Target, the single-stranded DNA-binding protein of Bacillus phage PZA: MENTNIVKATFDTETLEGQIKIFNAQTGGGQSFKNLPDGTIIEATAIAQYKQVSDTYGDAKEETVTTIFAADGSLYSAISKTVAEAASDLIDLVTRHKLETFKVKVVQGTSSKGNVFFSLQLSL

Starting nanobody: QLQLVESGGGLVQAGGSMRLSCAASGTISYLVVGWHRQAPGKQRELVAKILRDLTQYDDSVKGRFTISRDNTKNTVYLQMNSLKVEDTAVYYCAAYRPGFKENAYWGQGTQVTVSS

Structure prediction before any mutation:
């Protein structure tokens, strides 16, 4: 079974350039979204999602990684389900309107139990 | 905590070959695994990395070094051919979750010395 499946992206993942972009995101390192303050705006050129396997508890389980490709070359990643759901919607919107650059707002919230969660919004 | 142990280093004459091993204490099939090296007086530099079946090499080692993985043994290898004196360094294995290089696990290193 493949350990990583590309789910969707704002670029063609079947080209060599797209495959290199995903490979660089997976292997190049980057900043976690959880290191960003609430309301941070990222000037982005692309978003990609891919599934991978994690062995956090001795049992393999699937996780979805969301990576934002910033215009300055920075990469921001997260594995949160909330981020993944928001990113899927943003990818569809960016792709449909053929946006080459776009602003992504990092949103941080607090659950009723006091837990911090992260999501993404498209900022125009 | 994932532990990584490098082995296979030593003294070799220029033009020779050597294979390094990086044994992991747990599953690495889902991780990015890379070989890095640090020569005396230099910064640590990437040599090769592997994720699933995809590999990338530093230009200085392309065509001479091959990274490979045996997931049944939780081991990654670096086959080094046509060794040069410039390849002399401590070689380190690193592993990390894709997208999270800043949280890499590192081995303690193995010395490779290439003599003329």
């Amino acid at each position: 079974m493949e350990n990583t499946n590309i789910v969707k992206a704002t670029f063609d993942t079947e080209t060599l350039e797209g495959q290199i972009k995903i490979f660089n995101a997976q292997t190049g390192g980057g900043q976690s979204f959880k290191n960003l303050p609430d309301g941070t705006i990222i000037e982005a050129t692309a978003i990609a999602q891919y599934k991978q396997v994690s062995d956090t508890y001795g049992d393999a389980k699937e996780e979805t990684v969301t990576t934002i490709f910033a215009a300055d070359g920075s990469l921001y990643s997260a594995i949160s389900k909330t981020v993944a759901e928001a990113a899927s919607d943003l990818i569809d919107l960016v792709t449909r309107h053929k946006l080459e650059t776009f602003k992504v707002k990092v949103v941080q919230g607090t659950s009723s139990k006091g837990n911090v969660f992260f999501s993404l919004q498209l900022s125009l | 905590q994932l532990q990584l142990v490098e082995s296979g280093g030593g003294l070799v004459q220029a033009g020779g070959s050597m294979r390094l091993s990086c044994a992991a204490s747990g599953t690495i099939s889902y991780l990015v695994v890379g070989w890095h090296r640090q020569a005396p007086g230099k910064q640590r530099e990437l040599v090769a990395k592997i994720l699933r079946d995809l590999t990338q090499y530093d230009d200085s080692v392309k065509g001479r070094f091959t990274i490979s993985r045996d997931n049944t043994k939780n081991t990654v290898y670096l086959q080094m051919n046509s060794l040069k004196v410039e390849d002399t360094a401590v070689y380190y294995c690193a592993a990390y979750r894709p997208g999270f290089k800043e949280n890499a696990y590192w081995g303690q290193g193995t010395q490779v010395t290439v003599s003329s």

The site includes the target's helical stretch F23 to T27, the following loop G28 to S32, strands bearing Y50, Q52, E63, V65 and S77, and a loop at D55 to Y57. Numbering is sequential along each chain and follows no antibody scheme. All structures and binding changes come from a model's prediction of the interface, not from measurement. Each round alters the parent, the best design so far.

Problem 1. What happens with S29M and Y30L in CDR1 and T55Y in CDR2?

Solution. Predicted binding is about the same, so the parent stays. Y30 lies against target V53, D55 and A60, whereas leucine touches V53 and N3. M29 finds no lasting partner, and Y55 only grazes target F23. The ring at position 30 appears dispensable in this combination.

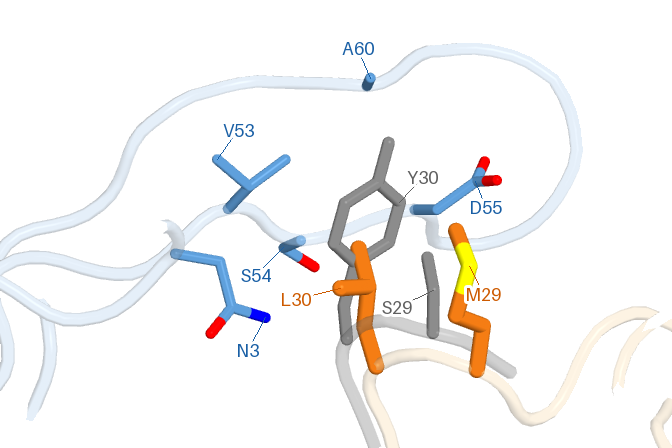
Y30L and S29M with target N3, V53, D55 and A60, showing old side chains in gray, new ones in orange and target residues in blue. Dashes in these pictures mark polar contacts in a single prediction; only those that persist from model to model count as bonds in the text.

Problem 2. What if Y30L comes with R97K in CDR3?

Solution. This variant is predicted to bind more weakly. The parent's R97 forms a salt bridge with target E63, but the variant cannot be placed reliably enough to compare contacts. Since round 1 tolerates Y30L, suspicion falls on lysine, which keeps the charge but lacks arginine's reach and broad hydrogen-bonding group.

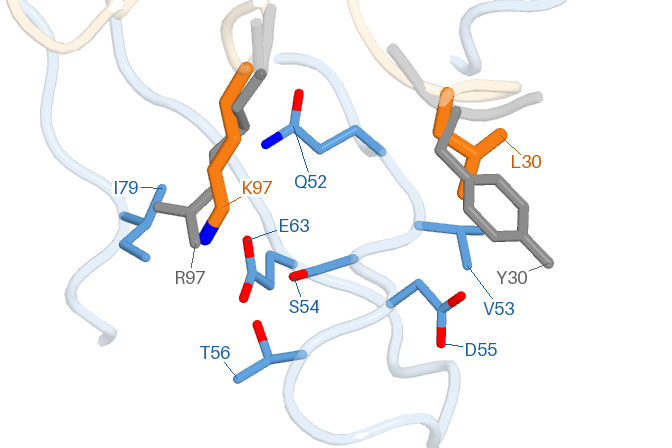
R97K and Y30L with target Q52, V53, D55 and E63.

Problem 3. How does D53S in CDR2 fare with G99F and E102D in CDR3?

Solution. The design is predicted to bind more tightly and becomes the parent. F99 keeps glycine's backbone hydrogen bond to target Q26 and adds packing against A25, Q26, Y50, Q52 and V65. Position 53 makes no stable contact either way, and 102 only brushes the target. Burial of the new ring is the likeliest cause, though it is not tested alone.

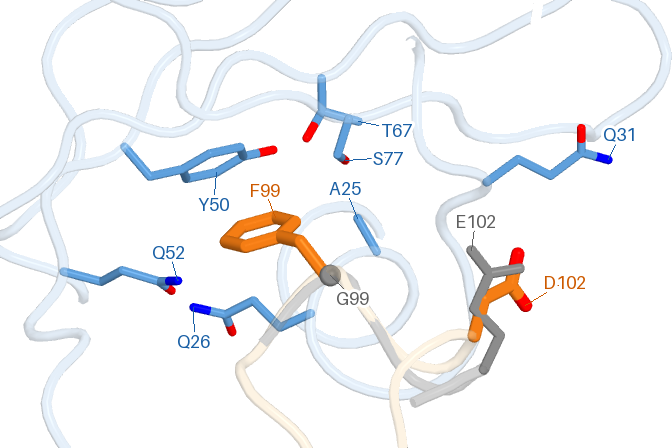
G99F and E102D with target A25, Q26, Q31, Y50 and Q52.

Problem 4. What follows from S29R in CDR1 and Y96W in CDR3?

Solution. Tighter binding is predicted, and both substitutions carry forward. Like tyrosine, W96 rests on target T27 and hydrogen-bonds to its backbone. R29 has no consistent partner here, while binder Y30 gains contact with target N3. The larger indole may cover T27 better, but the contacts do not settle the cause.

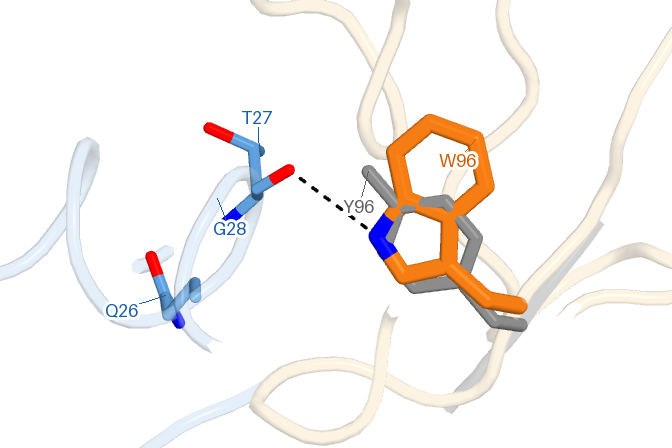
Y96W with target Q26, T27 and G28.

Problem 5. What do F99G and K101P, both in CDR3, do?

Solution. The variant is predicted to bind far more weakly and is set aside. G99 retains the backbone bond to target Q26 but loses all the ring's packing. P101 touches target G29 without the backbone hydrogen bond that K101 makes, consistent with proline having no amide hydrogen. Either loss could matter.

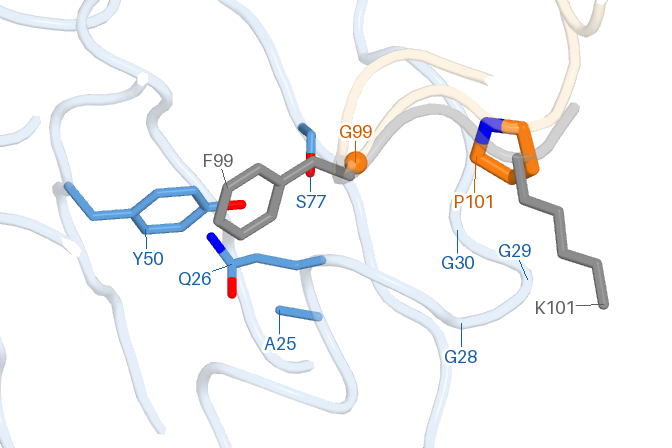
F99G and K101P with target A25, Q26, G29 and Y50.

Problem 6. How about L31Q in CDR1 with P98L in CDR3?

Solution. Predicted binding falls sharply, and the parent stands. Position 31 only skims target T56 in either form. P98 sits against target Q26 and Q52, but leucine keeps just Q26, and binder Y30 leaves target N3, V53 and D55. Proline's rigidity may hold CDR3 in a shape that suits the site.

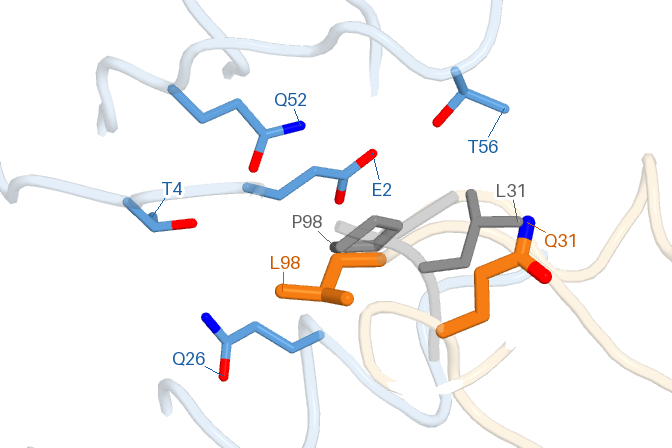
P98L and L31Q with target Q26, Q52 and T56.

Problem 7. Where do L54V in CDR2 and R97P and F99G in CDR3 lead?

Solution. This design is expected to bind much more weakly and is dropped. V54 still touches target F23, although binder Q56 no longer does. P97 gives up the salt bridge to target E63, and G99 gives up the ring's packing. A new backbone hydrogen bond from G99 to target S77 apparently cannot compensate.

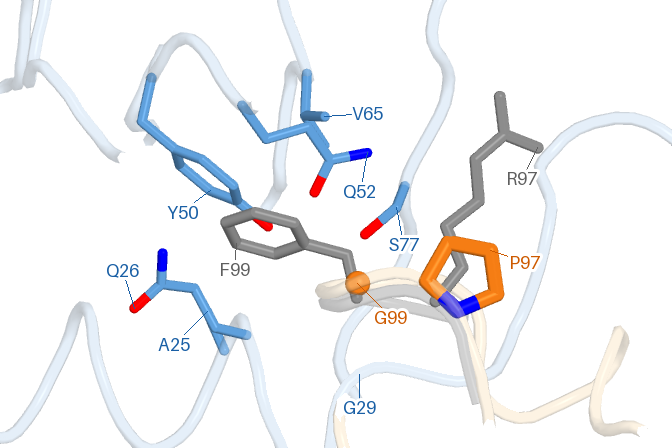
F99G and R97P with target Q26, Y50, Q52, V65 and S77.

Problem 8. What comes of Y30L in CDR1 with W96F and F99G in CDR3?

Solution. Far weaker binding is predicted, so none is kept. The modelled placement is too uncertain to give new contacts. Chemically, phenylalanine cannot donate a side-chain hydrogen bond to the backbone of target T27, and glycine cannot cover target Y50 and V65. Both are plausible costs.

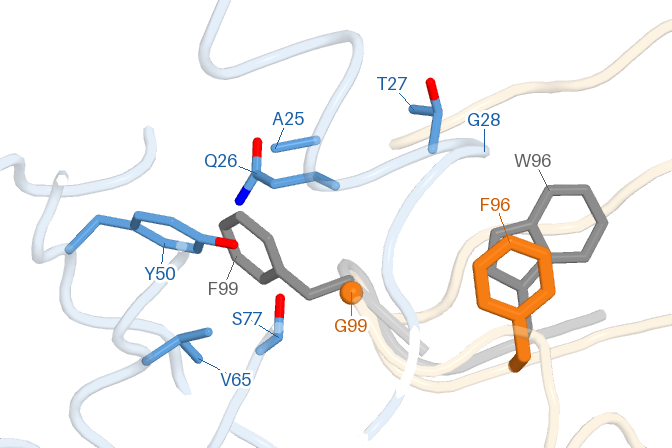
F99G and W96F with target Q26, T27, Y50 and V65.

Problem 9. And if CDR3 takes W96Y and F99G?

Solution. The pair is predicted to bind more weakly than the parent, which remains. Y96 preserves both the packing and the hydrogen bond at target T27. G99 bonds through its backbone to target Q26 and S77 but leaves the surrounding patch uncovered. That points toward the missing phenyl ring, without clearing W96Y.

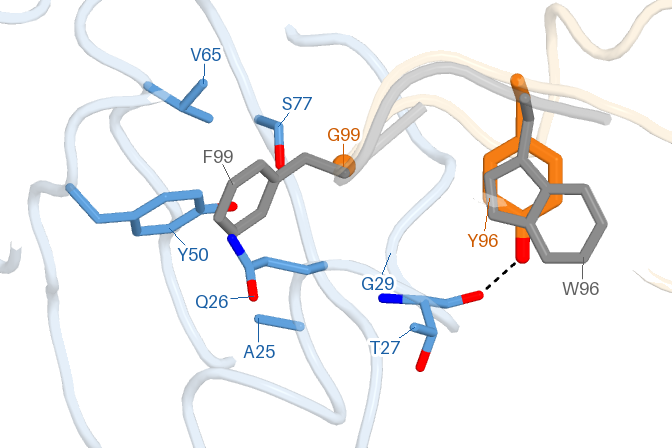
F99G and W96Y with target Q26, T27, Y50 and S77.

Problem 10. What is the effect of R97L and F99V in CDR3?

Solution. Computed binding is much weaker, and the variant is discarded. No dependable arrangement of the complex emerges, so any explanation rests on the parent. Leucine has no charge to pair with target E63, and valine, though hydrophobic, is probably too short to span the surface that F99 covers.

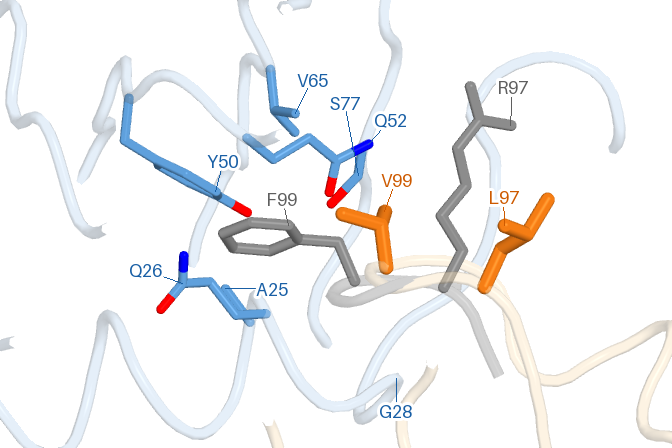
F99V and R97L with target A25, Y50, Q52 and V65.

Problem 11. How does the parent respond to Y30N in CDR1 and D102E in CDR3?

Solution. The result is predicted to bind more tightly and takes over as parent. N30 trades tyrosine's packing on target N3, V53 and D55 for a hydrogen bond to D55. Where D102 touches target G30, the longer E102 reaches Q31 and S32 and hydrogen-bonds to the S32 backbone. Binder T27 also gains a backbone hydrogen bond to target T56. Better polar pairing at either position could explain the gain.

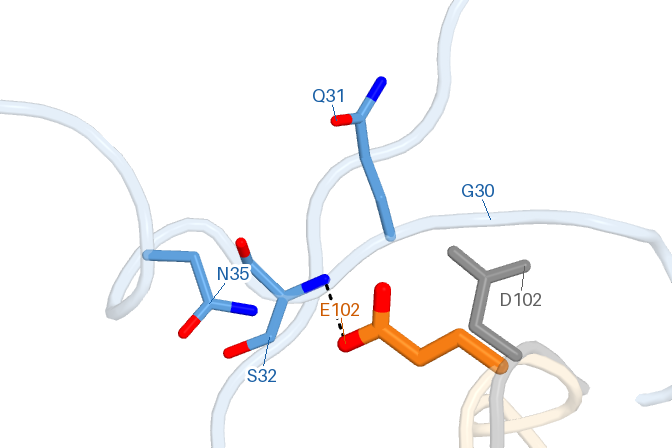
D102E with target G30, Q31, S32 and N35.

Problem 12. What happens when W96Y, R97P and F99G come together in CDR3?

Solution. The model predicts weaker binding, and the parent is retained. Y96 makes a hydrogen bond to the target T27 backbone that W96 lacks in this parent, and G99 adds one to target S77. However, the salt bridge to target E63 and the ring's packing both disappear, and binder P98 stops packing against target Q52. These losses seem to outweigh the added bonds.

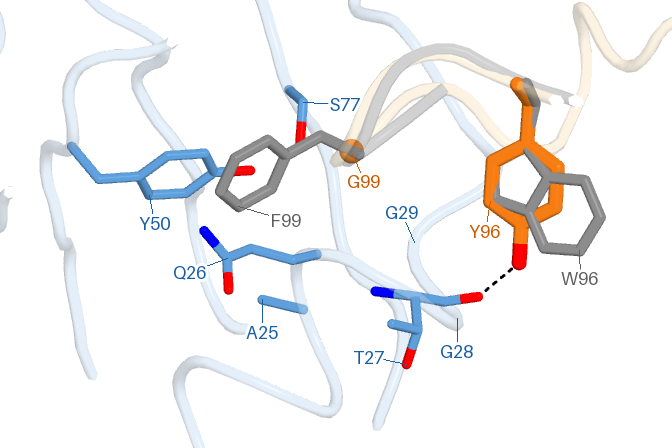
F99G and W96Y with target A25, Q26, T27, Y50 and S77.

Problem 13. What about L54V in CDR2 with W96Y in CDR3?

Solution. This variant is predicted to bind slightly more weakly and is not adopted. Both smaller residues keep their target partners, V54 on F23 and Y96 on T27, where it adds a hydrogen bond. Binder Q56 loses target F23, and binder K101 loses its packing on target G29. The mild cost suggests that the larger drops in rounds 7, 9 and 12 owe more to their other substitutions.

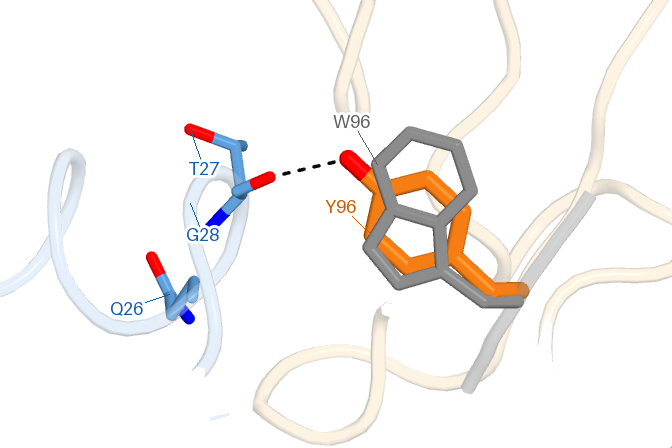
W96Y with target Q26, T27 and G28.

Problem 14. What do the binder substitutions T27Y in CDR1 and E102L in CDR3 bring?

Solution. Predicted binding is essentially unchanged, so the parent stays. Y27 keeps contact with target D55 and T56 and extends to G58. L102 lies against target G30 and Q31 but forfeits the hydrogen bond to S32. Both positions may be tolerant, or a gain may offset a loss.

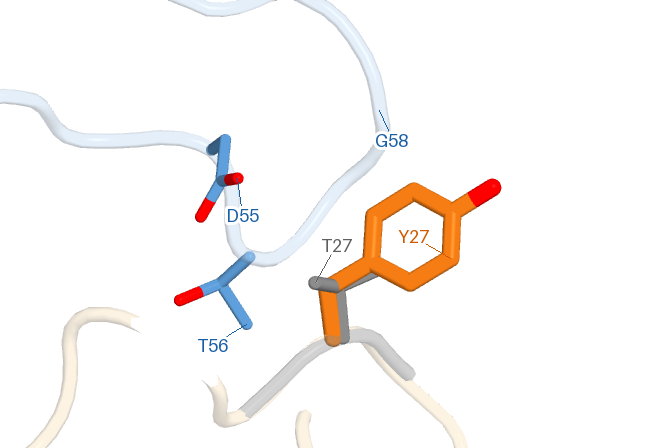
T27Y with target D55, T56 and G58.

The best design overall comes from round 11: QLQLVESGGGLVQAGGSMRLSCAASGTIRNLVVGWHRQAPGKQRELVAKILRSLTQYDDSVKGRFTISRDNTKNTVYLQMNSLKVEDTAVYYCAAWRPFFKENAYWGQGTQVTVSS

It carries S29R, Y30N, D53S, Y96W and G99F, with position 102 back at its original glutamate. It is predicted to bind far more tightly than the starting nanobody, with moderate confidence in the modelled interface.

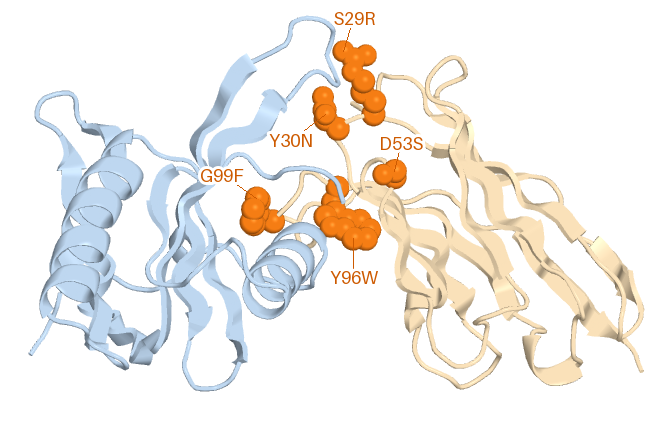
The final complex, with the target in pale blue, the binder in pale orange and side chains that differ from the start as orange spheres.

What, then, does this target want? The predictions favor an interface carried by CDR3: phenylalanine at 99 to cover target A25, Q26, Y50, Q52 and V65, arginine at 97 to pair with target E63, and proline at 98 between them. At 96 they favor an aromatic residue able to donate a hydrogen bond at target T27, with tryptophan perhaps a little ahead of tyrosine. Binder F100 lies on target V65, S77, A78 and I79, although no round varies it.

Around that core, the favored design meets target D55 with a hydrogen bond from N30 and, in the final model, a salt bridge from R29. Binder E102 reaches target S32, while L54 and Q56 cover target F23. Binder positions 27, 29, 30 and 102 appear to allow some variety.

The predictions disfavor combinations that shrink F99, replace R97 or P98, or put proline at 101. Because every round changes several residues, each preference is an inference, and the best supported is to keep the ring at 99.